Designing a minibinder against an RNA 2',3'-cyclic phosphodiesterase

How can a small protein settle onto a surface that mixes positive charge with greasy rings? The site on RNA 2',3'-cyclic phosphodiesterase from Effusibacillus posed that problem, with arginines and a lysine lying among phenylalanines, tyrosines and histidines. Polar groups give up water when they are covered, and that cost has to be repaid at the interface.

Target sequence: MRRFFVGVKIPDAMGEALLQLEAVLQSHVQAKRWYGVDQFHITTNFLGELTDSDLQNTIRLLDQTASDHESFHLSLSGVGAFPRARVVWCGVGGETDRLVRLYDRLREAFRPLAADRFAKPVFTPHISLARTGDLSSFRPETVDVEQLLMQCEWTVDQVCLFESLLHPDGARYPVIHSVNLKQRTG

Starting binder, 65 residues: MNVYELHDQSRILDEVEYGDFLYKIARSPSGDYYLFVFNEDNDAPEERIPDEDLQKYFELFRRLR

All structures and binding outcomes here were predicted by computation, not measured. Each design was made by changing the best design so far, initially the starting binder, and was compared with it.

1. Glu15 to Arg and Tyr18 to Phe both lay in the binder's first strand. Glu15 had formed a salt bridge with target Arg86, and Tyr18 had packed against target Leu166. With these changes, the binder was predicted to rank far below the starting design. No reliable pose emerged. Placing an arginine opposite an arginine probably caused repulsion, though the missing tyrosine hydroxyl may also have mattered.

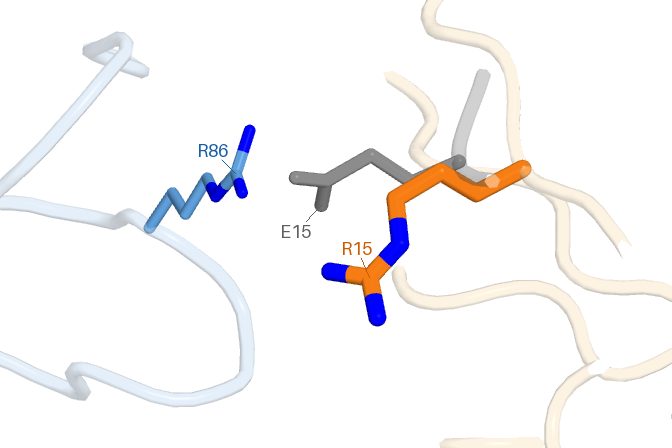
Glu15 to Arg beside target Arg86, with the old side chain gray, the new one orange and target residues blue, as in all the close-ups. These views use one predicted model apiece and draw its polar contacts as dashes; the text follows the consensus of the predictions, so the two can differ.

2. Glu15 to Gln neutralized the partner of target Arg86, while Phe38 to Leu replaced a third-strand ring that had rested on target Arg84 and Ala85. With this pair, predicted affinity fell. The binder's placement was uncertain, and either the lost charge or the smaller packing surface could have been responsible.

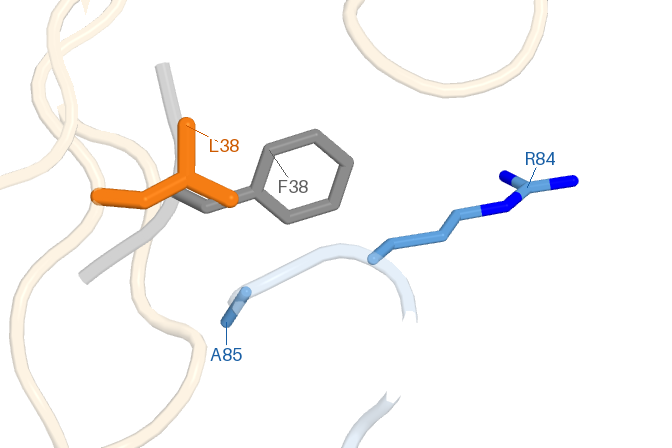
Phe38 to Leu, with target Arg84 and Ala85.

3. Lys24 to Asp replaced a second-strand hydrogen bond donor to the backbone of target Arg84, and Asn42 to Phe replaced a fourth-strand residue lying against target Phe82. Predicted binding was better than that of the starting design, and both changes were carried forward. Asp24 made no lasting contact, while Phe42 packed on target Phe46 and Phe118. Aromatic packing may have helped, as may a more negative charge near a basic site.

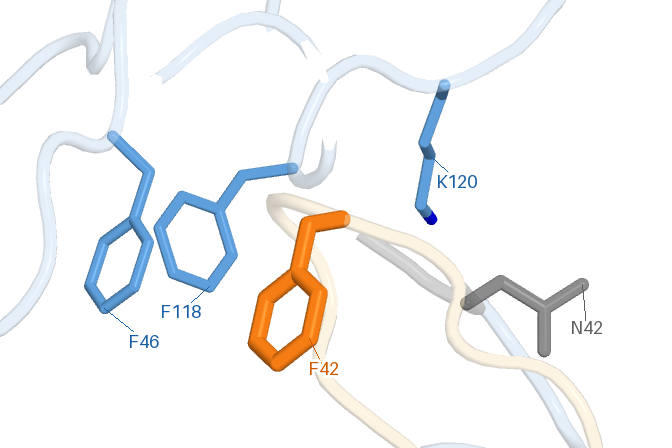
Asn42 to Phe, with the old binder laid onto the new pose, near target Phe46, Phe118 and Lys120.

4. Glu15 to Asp shortened the acid paired with target Arg86. When this change was introduced, predicted binding declined sharply, and no dependable pose was found. Because the charge was retained, reach probably mattered, although aspartate is also less comfortable in a strand.

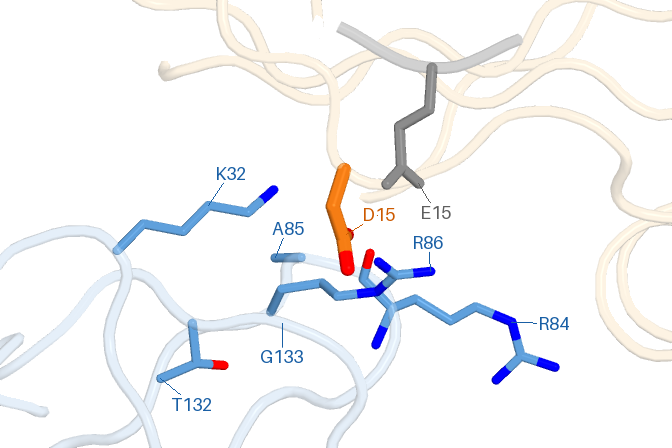
Glu15 to Asp, laid onto the earlier design's pose, near target Arg84, Ala85 and Arg86.

5. Tyr4 to Gln removed a first-helix ring from target Arg84. Glu40 to Tyr replaced a loop acid whose contacts included a salt bridge with target Arg131 and a hydrogen bond with target Ser128. The binder likely ranked far below the best design so far, and it could not be placed with confidence. A bulky ring may have fitted poorly among the loop's polar partners, but the helix change could equally have contributed.

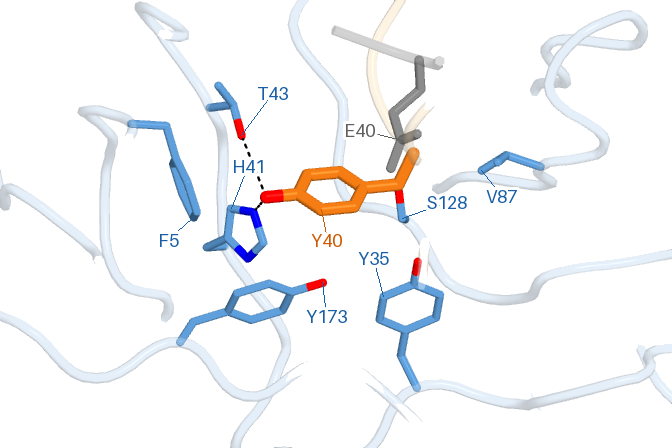
Glu40 to Tyr, with target Tyr35, His41, Val87 and Ser128.

6. Phe21 to Leu altered a second-strand residue that had packed on target Arg3 and Phe46. Predicted affinity rose, and this became the best design so far. Leu21 lay against target Leu166, and new backbone hydrogen bonds joined binder Gly19 to target His167 and binder Asp43 to target Phe118. The smaller hydrophobic side chain may have let the two backbones approach more closely.

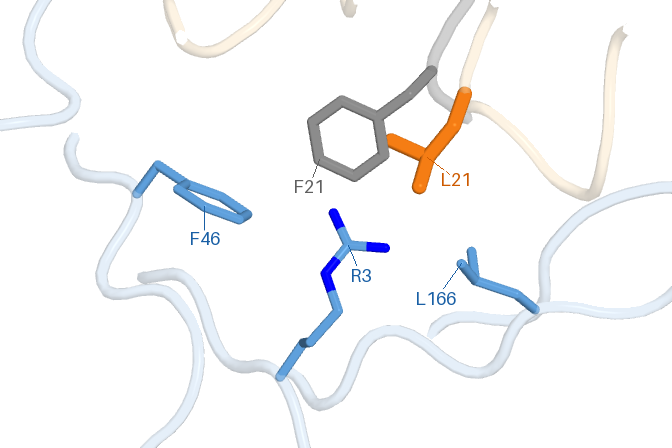
Phe21 to Leu, with target Arg3, Phe46 and Leu166.

7. Asp8 to Gln removed the first helix's salt bridge to target Arg84, and Tyr18 to Asp replaced a ring lying on target Leu166, His167 and Pro168. Predicted binding was much worse than that of the best design so far, with no credible pose. Losing an ion pair and putting a charge against a largely nonpolar patch were both plausible causes.

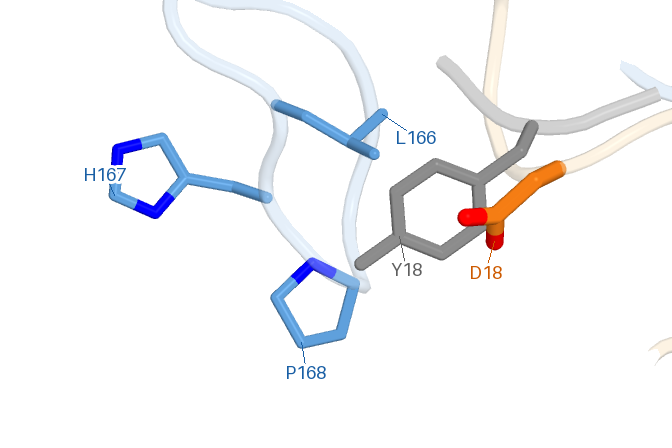
Tyr18 to Asp, with target Leu166, His167 and Pro168.

8. Tyr4 to Asp and Leu21 to Tyr altered residues that had packed on target Arg84 and Leu166, respectively. When they were introduced, predicted binding declined. Yet Asp4 formed a salt bridge with Arg84, and Tyr21 hydrogen-bonded to target Arg3 while still touching Leu166. These gains did not explain the result. A cost for restoring a ring at 21 would agree with design 6, though the ring at 4 was lost at the same time.

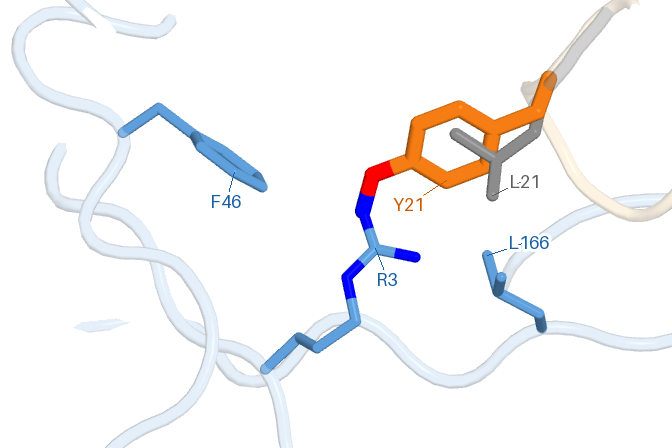
Leu21 to Tyr, with target Arg3, Phe46 and Leu166.

9. Phe42 to Asn withdrew the ring from target Phe46 and Phe118, and Pro45 to Tyr replaced a fourth-strand residue that by then had no persistent contact. The binder likely ranked above the best design so far, and both changes were kept. The pose shifted, Asn42 returned to target Phe82, and Tyr45 packed on target Arg117 and Phe118. Tyrosine suits both a guanidinium group and another ring, so it may have supplied the gain, but it was not tested alone. Phe42 was evidently dispensable in this setting.

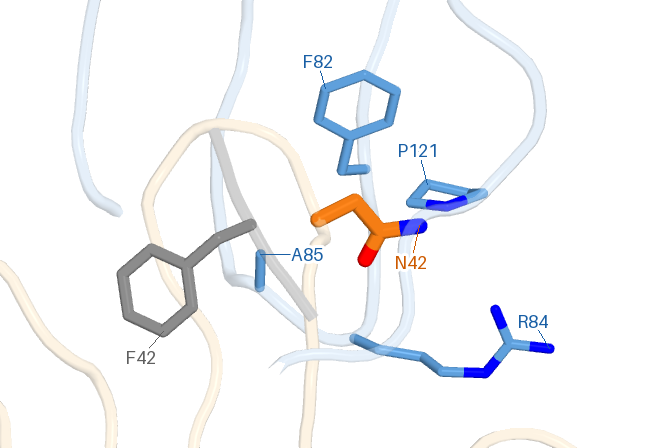
Phe42 to Asn, with the old binder laid onto the new pose, near target Phe82, Arg84, Ala85 and Pro121.

10. Glu40 to Val replaced a loop residue that now packed on and hydrogen-bonded to target Tyr35. Predicted affinity fell. Val40 touched Tyr35 and target Val87, and its backbone bonded to target Ser128, but the bond to Tyr35 was gone and several contacts elsewhere were lost. The position seemed to prefer a long polar side chain to a short greasy one.

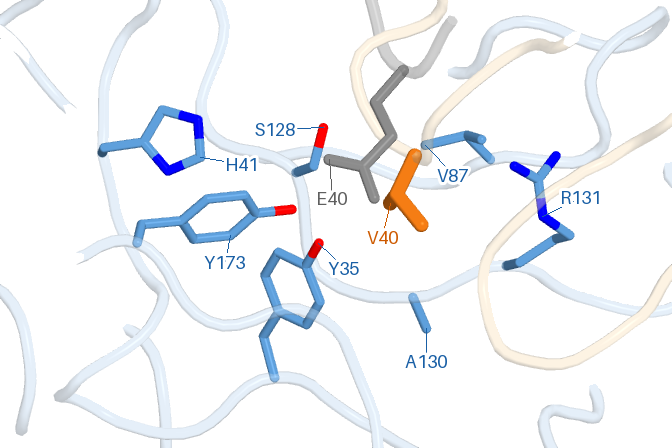
Glu40 to Val, with target Tyr35, His41, Val87 and Ser128.

11. Glu17 to Ile removed a first-strand acid that bridged target Arg33 and Arg131, while Tyr45 to Pro took the ring off target Arg117 and Phe118. Predicted binding was far worse than that of the best design so far, and no pose could be trusted. Earlier designs had docked with Pro45, which cast suspicion on leaving the arginines without their acid, without proving it.

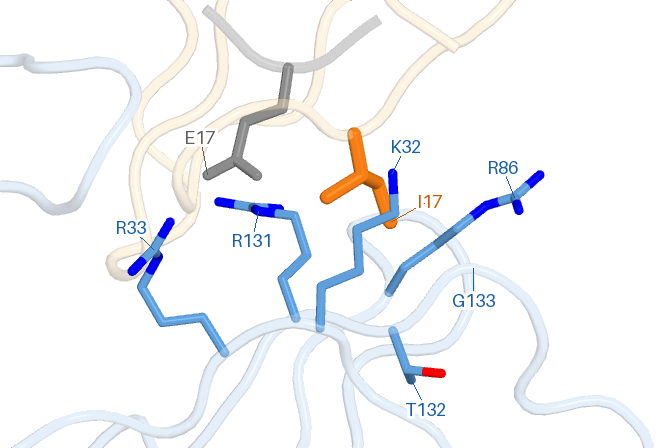
Glu17 to Ile, with target Arg33, Arg86 and Arg131.

12. Asp41 to Val replaced a loop residue hydrogen-bonded to target Thr43 and His126, and Tyr45 to Gly removed the side chain covering target Arg117 and Phe118. When both were introduced, predicted binding declined steeply, leaving no reliable pose. Valine's side chain cannot accept hydrogen bonds, and glycine offers little packing and loosens a strand, so either could have been costly.

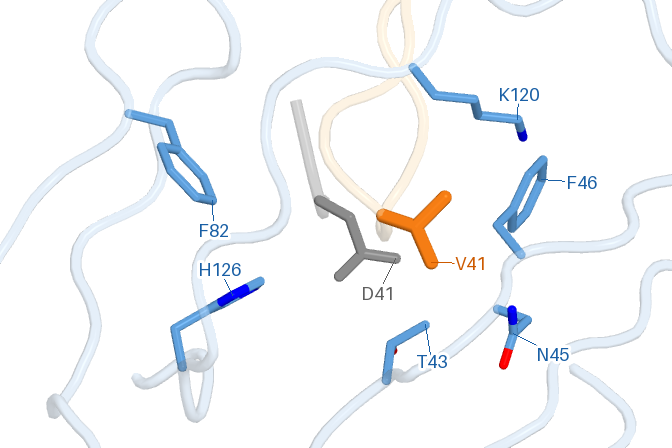
Asp41 to Val, laid onto the earlier design's pose, near target Thr43, Lys120 and His126.

13. Ala44 to Val enlarged a fourth-strand residue whose backbone was hydrogen-bonded to that of target Ala119. The binder likely ranked far below the best design so far. The bond disappeared, Val44 only grazed target Phe118, and the pose moved. The branched side chain probably left too little room for the backbones to meet.

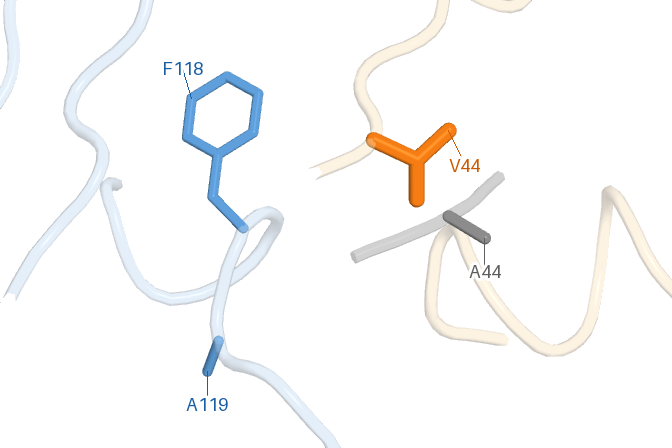
Ala44 to Val, with target Phe118 and Ala119.

14. Gln9 to Ile altered a first-helix position with no lasting target contact. Predicted affinity stayed about where it was, and the change was not kept. Ile9 was likewise out of contact, which presumably explained the indifference.

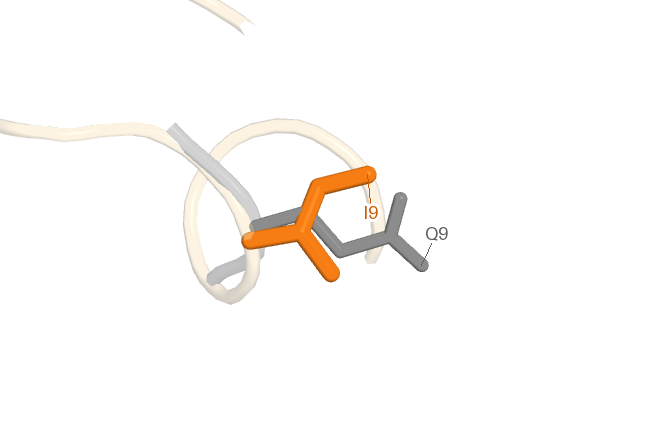
Gln9 to Ile, with no target residue close enough to be drawn.

15. Val3 to Trp enlarged a first-helix residue that had only brushed target Ala119. Predicted binding was worse than that of the best design so far. Trp3 packed on target Arg84, but binder Tyr4 lost its hydrogen bond to the Ala119 backbone and binder Asp43 left target Pro121. The large ring may have gained its contact by displacing others.

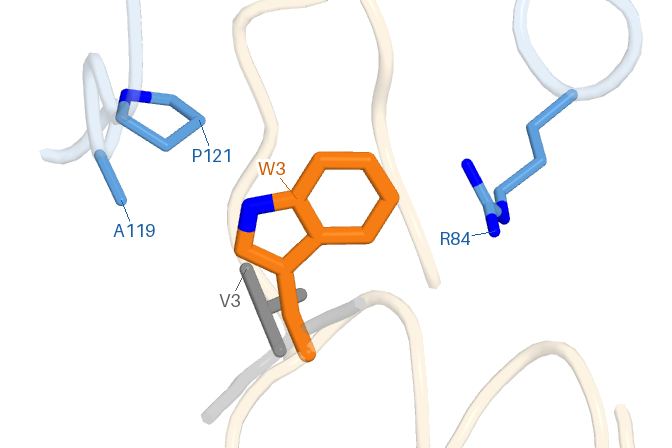
Val3 to Trp, with target Arg84, Ala119 and Pro121.

16. Phe38 to Leu again replaced the ring on target Arg84 and Ala85. It came with Asp43 to Thr, at a fourth-strand residue that had paired with target Lys120 and packed on target Phe118 and Pro121. When these were introduced, predicted binding declined greatly. Leu38 gained a backbone bond to target Arg131 but lost Ala85, and the binder's new Thr43 merely touched Lys120. Binder Glu17 also lost its salt bridge to Arg131. Reduced packing and lost charge may both have contributed.

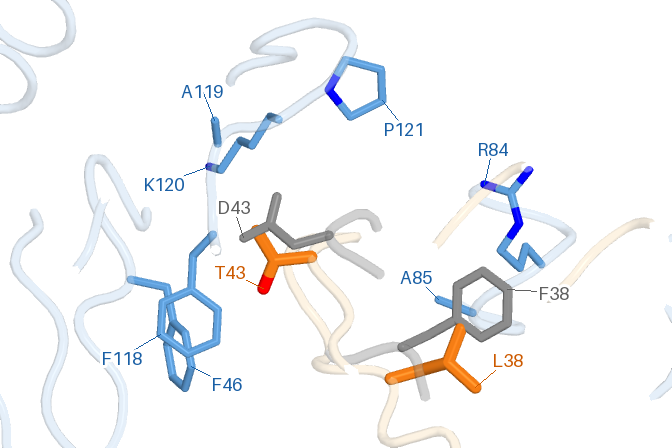
Asp43 to Thr and Phe38 to Leu, with target Arg84, Ala85, Phe118, Lys120 and Pro121.

17. Asp41 to Leu and Asp43 to Ile replaced the acids that engaged target Thr43 and His126, and target Lys120, respectively. The binder likely ranked far below the best design so far, and its position was unresolved. Hydrocarbon side chains probably could not satisfy these polar partners, though the two effects could not be separated.

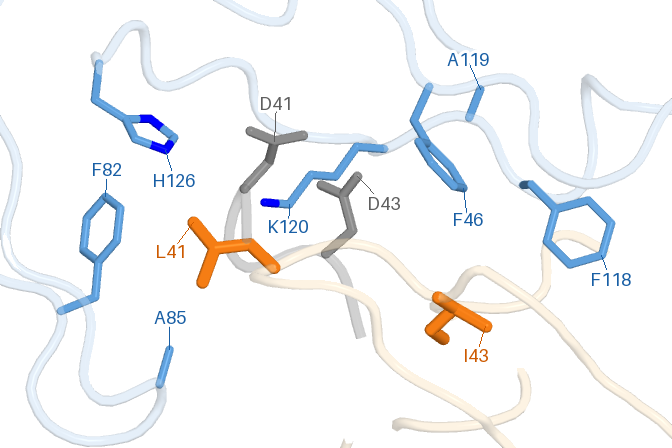
Asp41 to Leu and Asp43 to Ile, with target Phe46, Phe118, Lys120 and His126.

18. Asp20 to Glu lengthened a loop acid that had paired with target Arg33 and hydrogen-bonded to target Ser164, Tyr173 and the Arg131 backbone. Ala44 to Val again altered the residue bonded to target Ala119. Predicted affinity fell sharply. Glu20 traded those partners for target Gly170 and Ala171, while Val44 once more lost the backbone bond. Valine alone had already caused a large predicted drop, so the cost of Glu20 remained unknown.

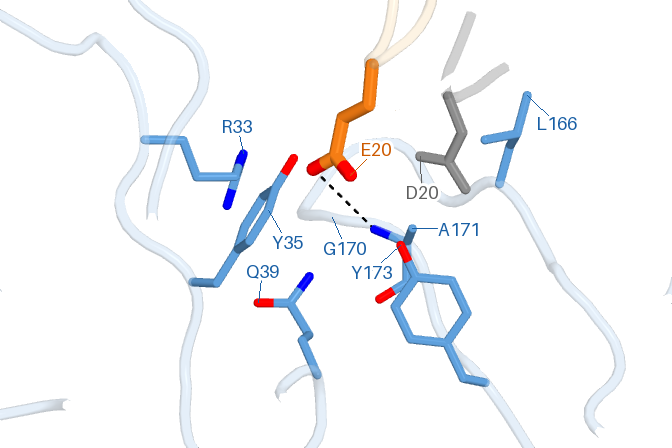
Asp20 to Glu, with target Arg33, Gly170, Ala171 and Tyr173.

The best overall was design 9, which carried Lys24 to Asp, Phe21 to Leu and Pro45 to Tyr, with Asn42 restored. It was predicted to bind far better than the starting binder, through a confidently modelled interface.

Final sequence: MNVYELHDQSRILDEVEYGDLLYDIARSPSGDYYLFVFNEDNDAYEERIPDEDLQKYFELFRRLR

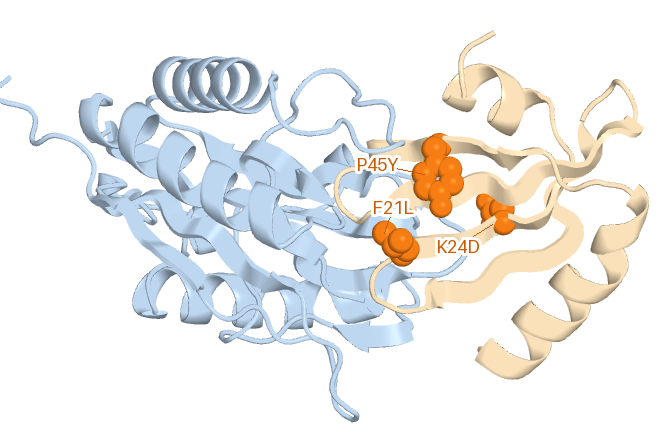
The final complex, with the target pale blue, the binder pale orange and the side chains that differ from the start shown as orange spheres.

The predictions favored acids of the right length opposite the target's basic residues. The clearest case was binder Glu15 at target Arg86, where even aspartate fell far short. Binder Glu40 at target Tyr35 also outperformed valine. Binder Asp8 at target Arg84, Glu17 at target Arg33 and Arg131, Asp20 at target Arg33, Asp41 at target Thr43 and His126, and Asp43 at target Lys120 completed the pattern, although they were only changed alongside other residues.

For packing, the predictions favored leucine over phenylalanine at binder position 21, which ended up against target Arg3 and Phe118, and a small alanine at 44, where the backbone met target Ala119. With less direct evidence, they favored binder rings at 4 and 38 against target Arg84, and at 45 against target Arg117 and Phe118. They argued against replacing interface acids with greasy or positive side chains, and against adding bulk at binder positions 3 and 44.